# Mutating an antibody Fv against a DUF1330 protein

The surface this antibody covers on its target, a DUF1330 domain-containing protein from Ignavibacteria, combines a polar, partly acidic helix, the histidine- and glutamine-bearing loop after it, and hydrophobic side chains on the next strand. All structures and binding outcomes here are computed predictions, and none has been measured.

Target: MYKALFFLHKTNEENFEEHFKQFTLKYIGEVIGEKIIAGKVESNLLLEQKYNLFCEVSVENKDEWDKLMNSPAGKKLNEDLSDFHQFITVIFINYDEKL

Starting Fv: VH: EVQLVESGGGLVQPGGSLRLSCAASGFNVDDYPIHWVRQAPGKGLEWVASILRRMVMIYYADSVKGRFTISADTSKNTAYLQMNSLRAEDTAVYYCARQNVFTEDLRTYWGQGTLVTVSS VL: DIQMTQSPSSLSASVGDRVTITCRASQSIGNLVAWYQQKPGKAPKLLIYSASTLDSGVPSRFSGSRSGTDFTLTISSLQPEDFATYYCQQAGIKQWTFGQGTKVEIK

Modelled complex:
């Protein structure tokens, strides 16, 4: 199992949250073939919370993720993300590696 | 510790070819944008090309499009700049740099540079 | 394409002076600005990223600020080792754009 975690930053840029909800989530969903639901980040234990919204996607493995990102939907998502990379944190988790 | 080491610079004739290497350590070259930046003698910094292999993102400056190709080899943890049809104006010190993206820590890391001289 | 207009192109100042270098982006780029110091024969050294965040090990006399598309690097009290050329940079994924540079000379 391979996961991509998307964290939208808190920001004073007034139009970015609306863009994420309206366009970025849609593009993520098109890559996976599923409707994506974002959650509001509630708190960070003992620290000031820097994130506003969160969503995650899961795929079978890293090779499947790479294949999907090479699709037309993946290229559209990459184009969208490239203009806003300062406002989004993306973390990849590979559950196929032994601990 | 994050390190980048450029190599492959040298003297080449106009119209010739040269391949630069950017050997990375302390991180996986696929997971970060790798940029090539050049500086002609006595001039400012000029961005040349970038690759973020994990997201299939490859870009070139207009001045090098069609002549230069950026790539990465995961097994060697190394990025490359293949330079073809070289011109005198390509003479510069070439730096590779790692860009942090999709994170709060947006710092950059630079190599020491490699000199390319294009002269008859 | 995003343009970064840096000024001045050069300046002379005395040790202890407050030095201000400015950069204007041709369009909105958020906080995606870095500042570099470069000494002759050396690679650029990162001073500031995200417009105002000081890189580790950089002296606190350096600071960065943003107002809209205008970005400022300030050296609060110039030291002899601060003689260098300074560059601003827009740090997009698709491309990087550098200002023309500011040569700071110590009187």
């Amino acid at each position: 199992m391979y996961k991509a975690l998307f964290f939208l930053h808190k920001t004073n840029e007034e139009n970015f949250e609306e863009h994420f909800k309206q366009f970025t989530l849609k593009y993520i969903g098109e890559v996976i073939g599923e409707k994506i639901i974002a959650g509001k980040v509630e708190s960070n234990l003992l620290l000031e919370q820097k994130y506003n919204l969160f969503c995650e996607v899961s795929v079978e493995n890293k090779d499947e993720w790479d294949k999907l990102m090479n699709s037309p939907a993946g290229k559209k998502l990459n184009e969208d993300l490239s203009d806003f990379h300062q406002f989004i944190t993306v973390i990849f988790i590979n559950y196929d590696e032994k601990l | 510790e994050v390190q980048l080491v450029e190599s492959g610079g040298g003297l080449v004739q106009p119209g010739g070819s040269l391949r630069l290497s950017c050997a990375a350590s302390g991180f996986n070259v696929d997971d970060y944008p790798i940029h090539w930046v050049r500086q002609a003698p006595g001039k400012g910094l000029e961005w040349v090309a970038s690759i973020l292999r994990r997201m299939v993102m490859i870009y070139y400056a207009d001045s090098v499009k069609g002549r230069f190709t950026i790539s990465a080899d995961t097994s060697k943890n190394t990025a490359y700049l293949q330079m073809n049809s070289l011109r005198a104006e390509d003479t510069a010190v070439y730096y590779c740099a790692r860009q942090n993206v999709f994170t709060e820590d947006l710092r950059t890391y630079w190599g020491q540079g490699t000199l390319v001289t294009v002269s008859s | 394409d995003i343009q970064m207009t840096q000024s001045p192109s050069s300046l002379s100042a005395s040790v202890g002076d407050r030095v201000t270098i400015t950069c204007r982006a041709s369009q909105s780029i958020g906080n995606l600005v870095a500042w570099y110091q470069q000494k002759p024969g050396k690679a650029p050294k990162l001073l500031i990223y995200s417009a105002s965040t000081l890189d580790s090990g950089v002296p606190s006399r350096f600071s960065g600020s943003r107002s809209g598309t205008d970005f400022t690097l300030t050296i609060s009290s110039l030291q002899p080792e601060d003689f260098a050329t300074y560059y601003c940079q827009q740090a997009g994924i698709k491309q990087w754009t550098f200002g023309q540079g500011t040569k700071v000379e110590i009187k």

Numbering runs sequentially along each chain, with no antibody scheme. Initially, CDR-H2 lies against target Asn78, Ser82 and Phe92, while CDR-H3, CDR-L1 and CDR-L3 gather around target His85 and Gln86. Each mutant is built from, and compared with, the best design so far, called the baseline.

## 1. Heavy Arg54 to Tyr, heavy Met57 to Tyr

Placing tyrosine at both CDR-H2 positions gives a predicted loss. In the baseline, heavy Arg54 hydrogen-bonds to target Tyr2 and rests on target Phe92, though it sits near the like charge of target Lys62. Heavy Met57 lies against target Asn78 and Ser82. The mutant cannot be placed reliably on the target. Rigid rings may fit less well than flexible chains, but neither mutation can be blamed alone.

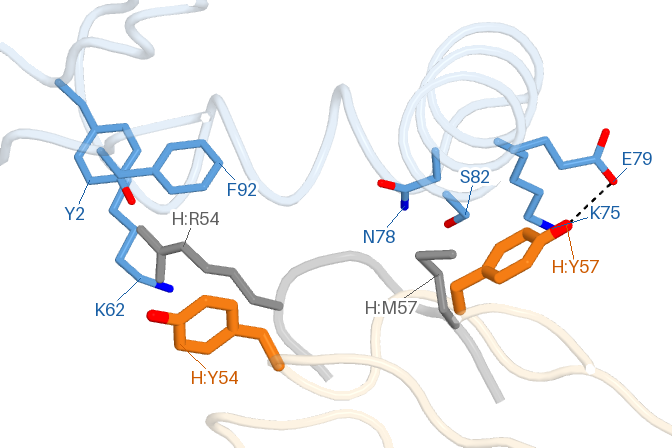
Heavy Arg54 to Tyr and Met57 to Tyr, with old side chains in gray, new ones in orange, and target residues including Tyr2, Asn78 and Phe92 in blue. The close-ups each come from a single predicted structure, whose polar contacts are dashed; a bond that most other predictions lack is treated as absent in the text.

## 2. Heavy Arg54 to Ser, light Ala91 to Gly

With these smaller residues the mutant scores about level with the baseline and is not kept. Heavy Ser54 makes no lasting contact, and light Gly91 in CDR-L3 only grazes target His85, where alanine made a backbone hydrogen bond. Relief of the repulsion from target Lys62 may offset the missing contacts.

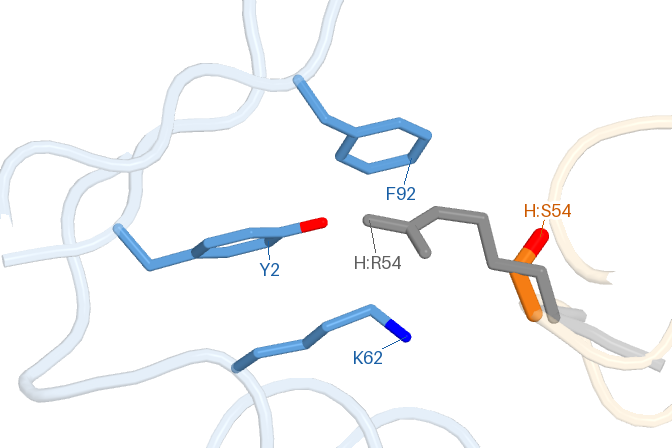
Heavy Arg54 to Ser, beside target Tyr2, Lys62 and Phe92.

## 3. Heavy Tyr59 to Arg

Arginine at this CDR-H2 position scores below the baseline. The tyrosine just brushes target Glu79, so a positive charge looks reasonable, yet the mutant has no dependable bound structure. The contacts do not explain why, but a nearby opposite charge is evidently not enough.

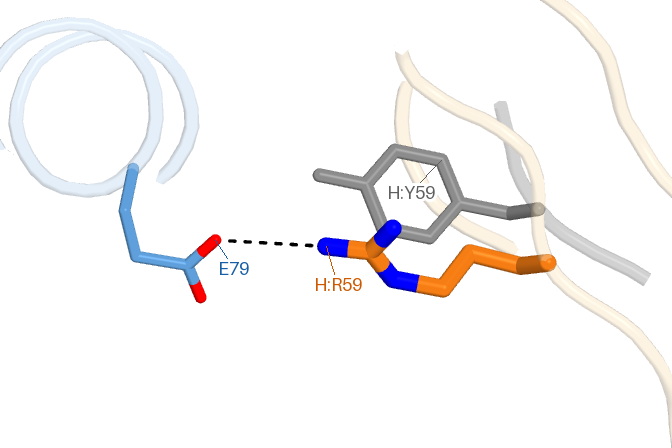
Heavy Tyr59 to Arg, near target Glu79.

## 4. Light Gly30 to Tyr, light Ile93 to Thr

This pair brings a large predicted gain and becomes the baseline. In CDR-L1, light Gly30 hardly reached the target, whereas tyrosine lays its ring against target Glu13 and Phe16. In CDR-L3, light Thr93 keeps isoleucine's packing against target His85 and hydrogen-bonds to target Ser82 through both backbone and side chain. Added buried surface and a better polar match could each contribute.

The heavy chain shifts too. Heavy Arg54 gains a backbone hydrogen bond to target Trp65, heavy Val56 meets target Met69, and heavy Met55 moves its packing from target Asn78 to Phe92. Heavy Met57 leaves target Ser82, and heavy Phe102 loses its backbone bond to target Val90.

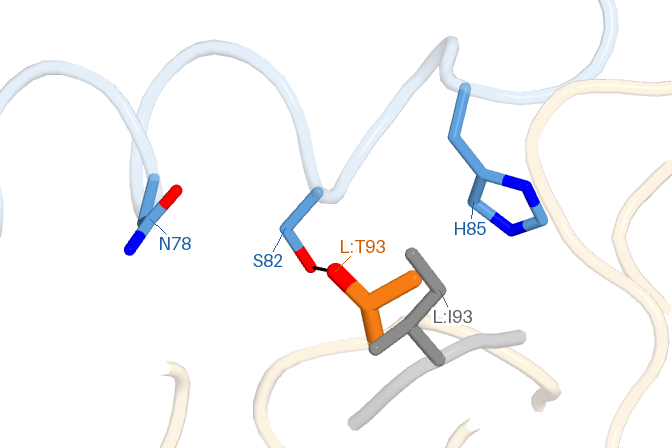
Light Ile93 to Thr, with target Asn78, Ser82 and His85.

## 5. Heavy Met55 to Phe, light Leu32 to Gly

Together these mutations score far below the baseline. Heavy Phe55 retains methionine's contacts and adds packing against target Met69 and Asn78. Light Leu32, however, lay against target His85 and Gln86, and glycine merely skims the latter. Hydrogen bonds to that loop from heavy Phe102, light Asn31 and light Ala91 also vanish, although heavy Thr103 gains one. Lost support for the loop is a plausible cause, but the phenylalanine is not tested separately.

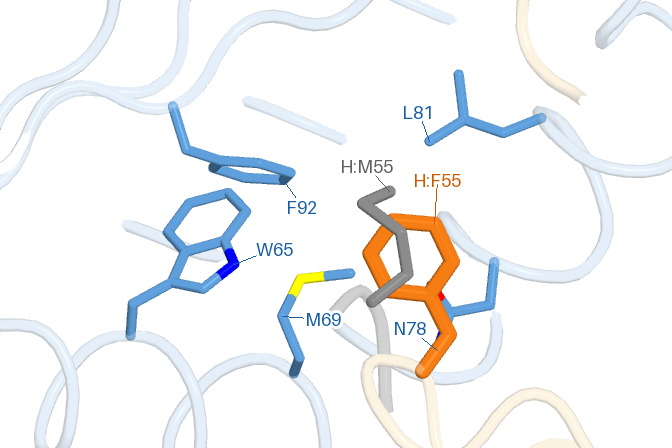
Heavy Met55 to Phe, among target Trp65, Met69, Asn78, Leu81 and Phe92.

## 6. Heavy Thr103 to Gly

Removing this CDR-H3 side chain produces a predicted loss. Threonine makes only glancing contact with target His85, Gln86 and Ile88, and glycine does the same while also brushing target His9. The contacts offer no clear explanation.

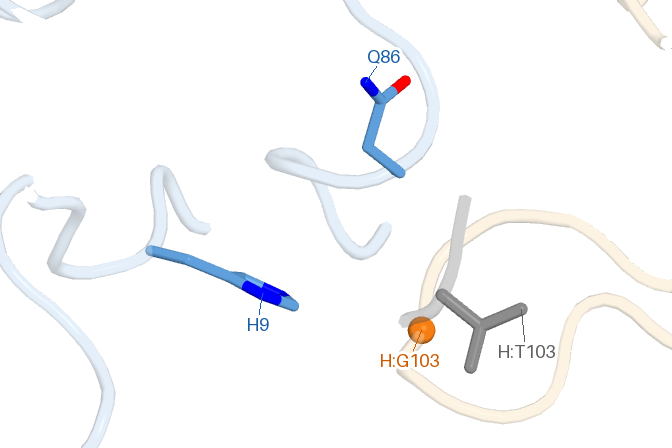
Heavy Thr103 to Gly, near target His9 and Gln86.

## 7. Heavy Thr103 to Gly, light Lys94 to Arg

The same glycine combined with arginine in CDR-L3 gives a large predicted loss. In the baseline, light Lys94 forms a salt bridge with target Glu79 and a backbone hydrogen bond to target Ser82. The mutant's binding position is too uncertain to read contacts from. The drop exceeds that for glycine alone, suggesting that arginine adds a cost despite keeping the charge.

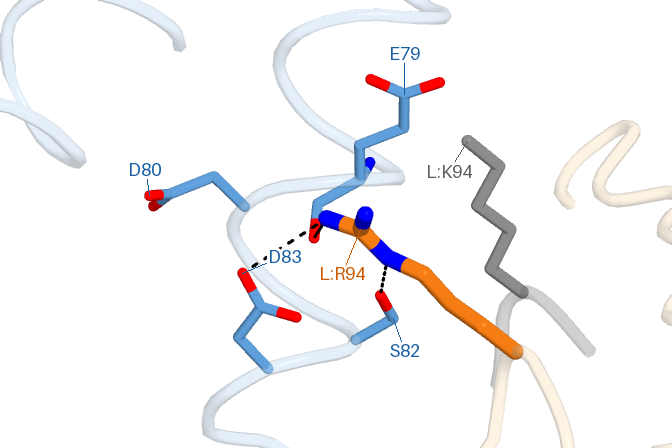
Light Lys94 to Arg, with target Glu79, Asp80, Ser82 and Asp83.

## 8. Heavy Val56 to Leu, light Thr93 to Arg

The mutant carrying both larger side chains scores far below the baseline. Heavy Val56 sits against target Met69 and Asn70, while light Thr93 fits against target Ser82 and His85. No trustworthy complex emerges once they are replaced. Crowding is a reasonable guess, especially from the long arginine, though either mutation could be responsible.

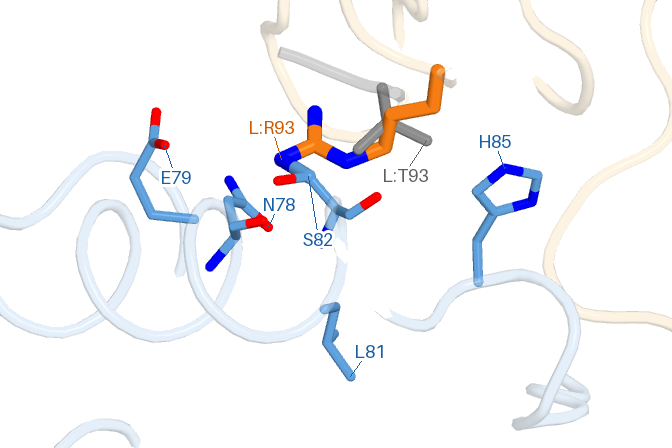
Light Thr93 to Arg, beside target Asn78, Glu79, Leu81, Ser82 and His85.

## 9. Heavy Gln99 to Glu

Exchanging amide for acid in CDR-H3 is a predicted loss. Both residues make only marginal contact with target His85, but the mutant drops the backbone hydrogen bond from light Ala91 to that histidine. Since the shape hardly changes, the new charge may be disturbing its polar surroundings.

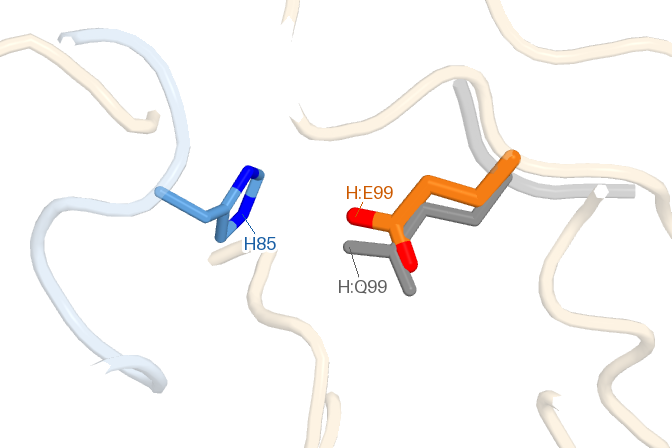
Heavy Gln99 to Glu, next to target His85.

## 10. Heavy Val101 to Tyr

Tyrosine at this CDR-H3 position scores far above the baseline and is carried forward. Like valine, it packs against target His85, but an aromatic ring offers the imidazole a broader face, which may account for the gain. Elsewhere, heavy Met55 reaches target Trp65 and heavy Glu104 hydrogen-bonds to target His9, while heavy Phe102 gives up a backbone hydrogen bond to target His85.

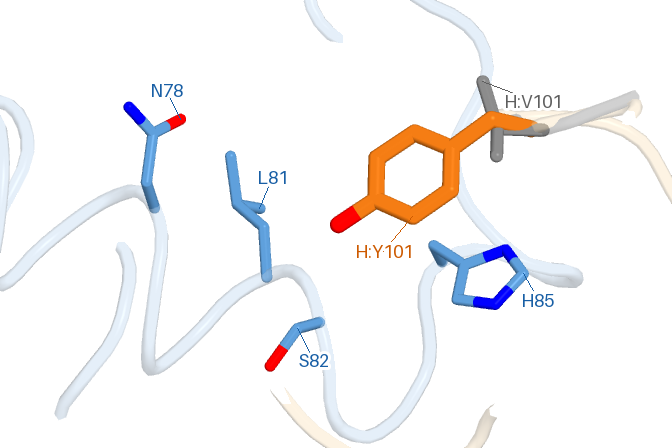
Heavy Val101 to Tyr, with target Asn78, Leu81, Ser82 and His85.

## 11. Light Lys94 to Arg

On its own, this mutation causes a large predicted loss. Lysine both lies against target Glu79 and forms a salt bridge with it, whereas the arginine mutant settles into no convincing arrangement. In agreement with mutant 7, the site seems to depend on lysine's shape as well as its charge. The wide, flat guanidinium group may not fit.

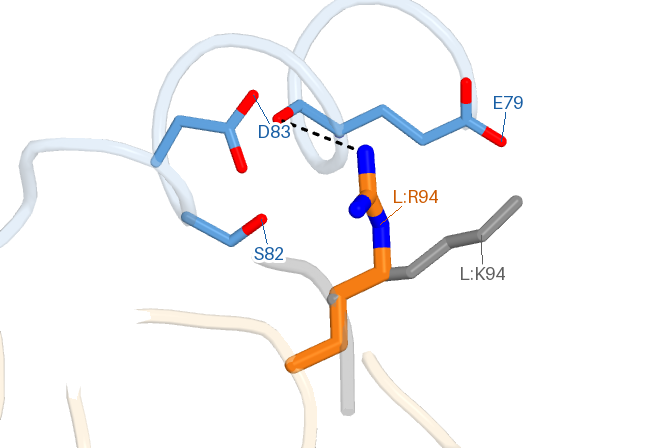
Light Lys94 to Arg, near target Glu79, Ser82 and Asp83.

## 12. Heavy Thr103 to Gly, light Thr93 to Gly

Glycine at both positions yields a predicted gain, making this the new baseline. Going in, both threonines touch the target only lightly, light Thr93 having lost its earlier hydrogen bonds. Heavy Gly103 now bonds backbone to backbone with target His85 and Ile88, and light Gly93 does so with target Ser82. Heavy Tyr101 adds a backbone bond to target His85 as heavy Phe102 loses one, and the contacts with target Trp65 and His9 gained in mutant 10 disappear.

Removing side chains probably lets the main chains approach more closely. Heavy Gly103 alone was a loss in mutant 6, so any benefit from it appears to depend on heavy Tyr101, light Gly93 or both.

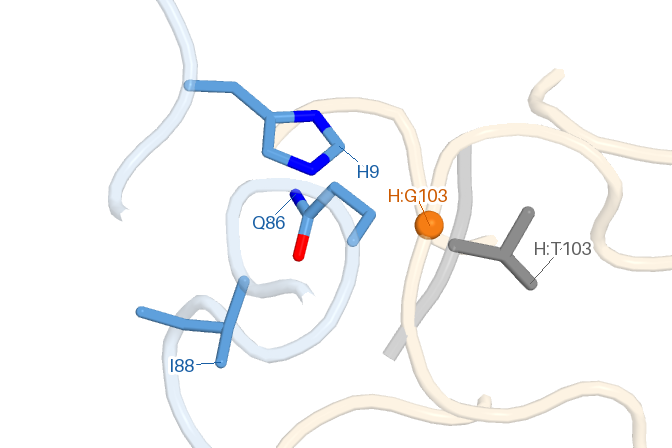
Heavy Thr103 to Gly, with target His9, Gln86 and Ile88.

## 13. Heavy Tyr101 to Ser

A large predicted loss follows the change to serine. Tyrosine's packing and backbone bond with target His85 are gone, and serine finds no stable partner. Light Leu32 also comes off target His85, and light Gly93 loses its bond to target Ser82. A hydroxyl alone is no substitute, and the ring seems to help seat the neighboring loops.

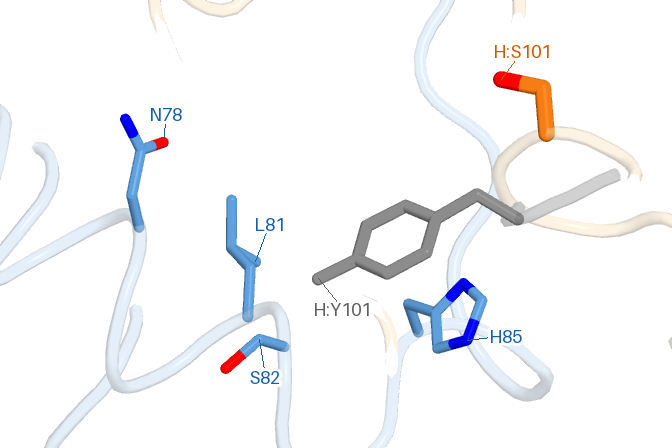
Heavy Tyr101 to Ser, beside target Asn78, Leu81, Ser82 and His85.

## 14. Light Gly92 to Thr

Threonine here in CDR-L3 leaves the prediction essentially unchanged, so the baseline keeps glycine. Both residues skim target Ser82, and threonine also grazes target Asp83. The position seems to have room for a small side chain without making use of it.

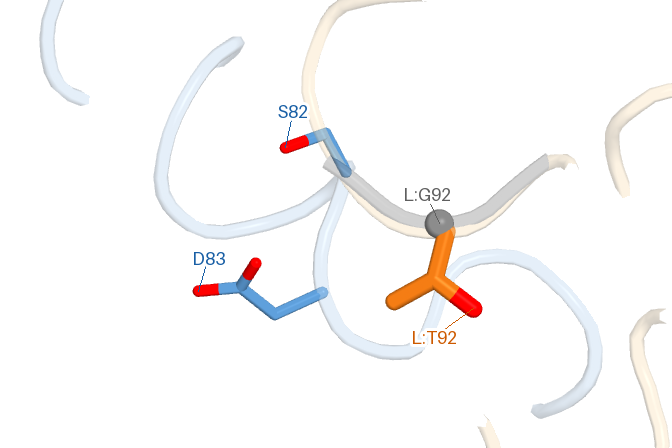
Light Gly92 to Thr, near target Ser82 and Asp83.

## 15. Heavy Tyr101 to Val, heavy Leu106 to Phe

This CDR-H3 double mutant scores far below the baseline. Heavy Val101 still contacts target His85 but lacks tyrosine's backbone bond. Heavy Phe106 keeps leucine's packing against target Gln86 and extends to His85, while heavy Met55 and Phe102 regain contacts with target Trp65 and His85, respectively. Mutants 10 and 13 point to the missing tyrosine as the likely cause, leaving the effect of heavy Phe106 unknown.

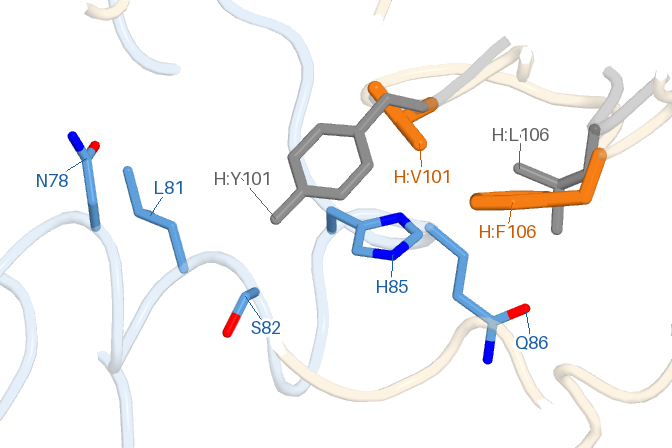
Heavy Tyr101 to Val and Leu106 to Phe, with target residues including His85 and Gln86.

## What the predictions favor

The best design is mutant 12, which scores far above the starting Fv and has a confidently predicted interface. It carries heavy Val101 to Tyr, heavy Thr103 to Gly, light Gly30 to Tyr and light Ile93 to Gly, the last by way of threonine.

Final Fv: VH: EVQLVESGGGLVQPGGSLRLSCAASGFNVDDYPIHWVRQAPGKGLEWVASILRRMVMIYYADSVKGRFTISADTSKNTAYLQMNSLRAEDTAVYYCARQNYFGEDLRTYWGQGTLVTVSS VL: DIQMTQSPSSLSASVGDRVTITCRASQSIYNLVAWYQQKPGKAPKLLIYSASTLDSGVPSRFSGSRSGTDFTLTISSLQPEDFATYYCQQAGGKQWTFGQGTKVEIK

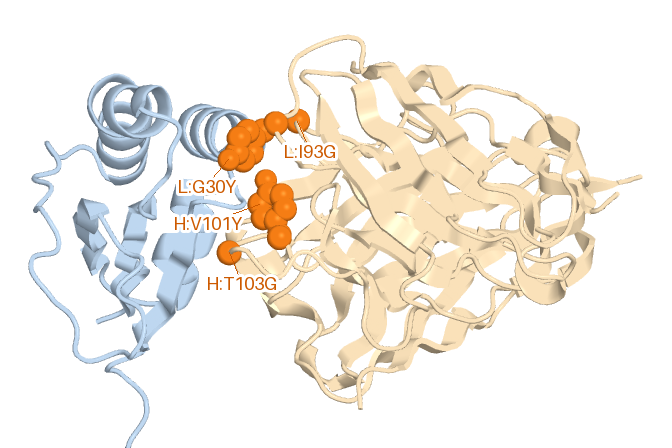
The final complex, with the target in pale blue, the binder in pale orange, and side chains that differ from the start as orange spheres.

The predictions favor a binder that closely surrounds target His85 and Gln86. The clearest preference is for tyrosine at heavy 101, with hydrophobic heavy Phe102, heavy Leu106 and light Leu32 around the same loop. With that tyrosine present, paired glycines at heavy 103 and light 93 are favored, apparently because they allow main-chain hydrogen bonds.

Around this center, the models favor lysine at light 94 opposite target Glu79. Light Tyr30 covers target Glu13 and Phe87, although its contribution is never isolated. In CDR-H2, heavy Met55, Val56 and Met57 pack against target Phe92, Met69 and Asn78, respectively, and heavy Arg53 pairs with target Asp66.

The predictions argue against shrinking heavy 101, placing arginine at light 94 or heavy 59, and placing glutamate at heavy 99. Stripping light Leu32 or putting arginine at light 93 is also suspect, though only from double mutants. At this surface, keeping a charge or adding contacts does not ensure better predicted binding, and the fit around target His85 is the first thing to protect.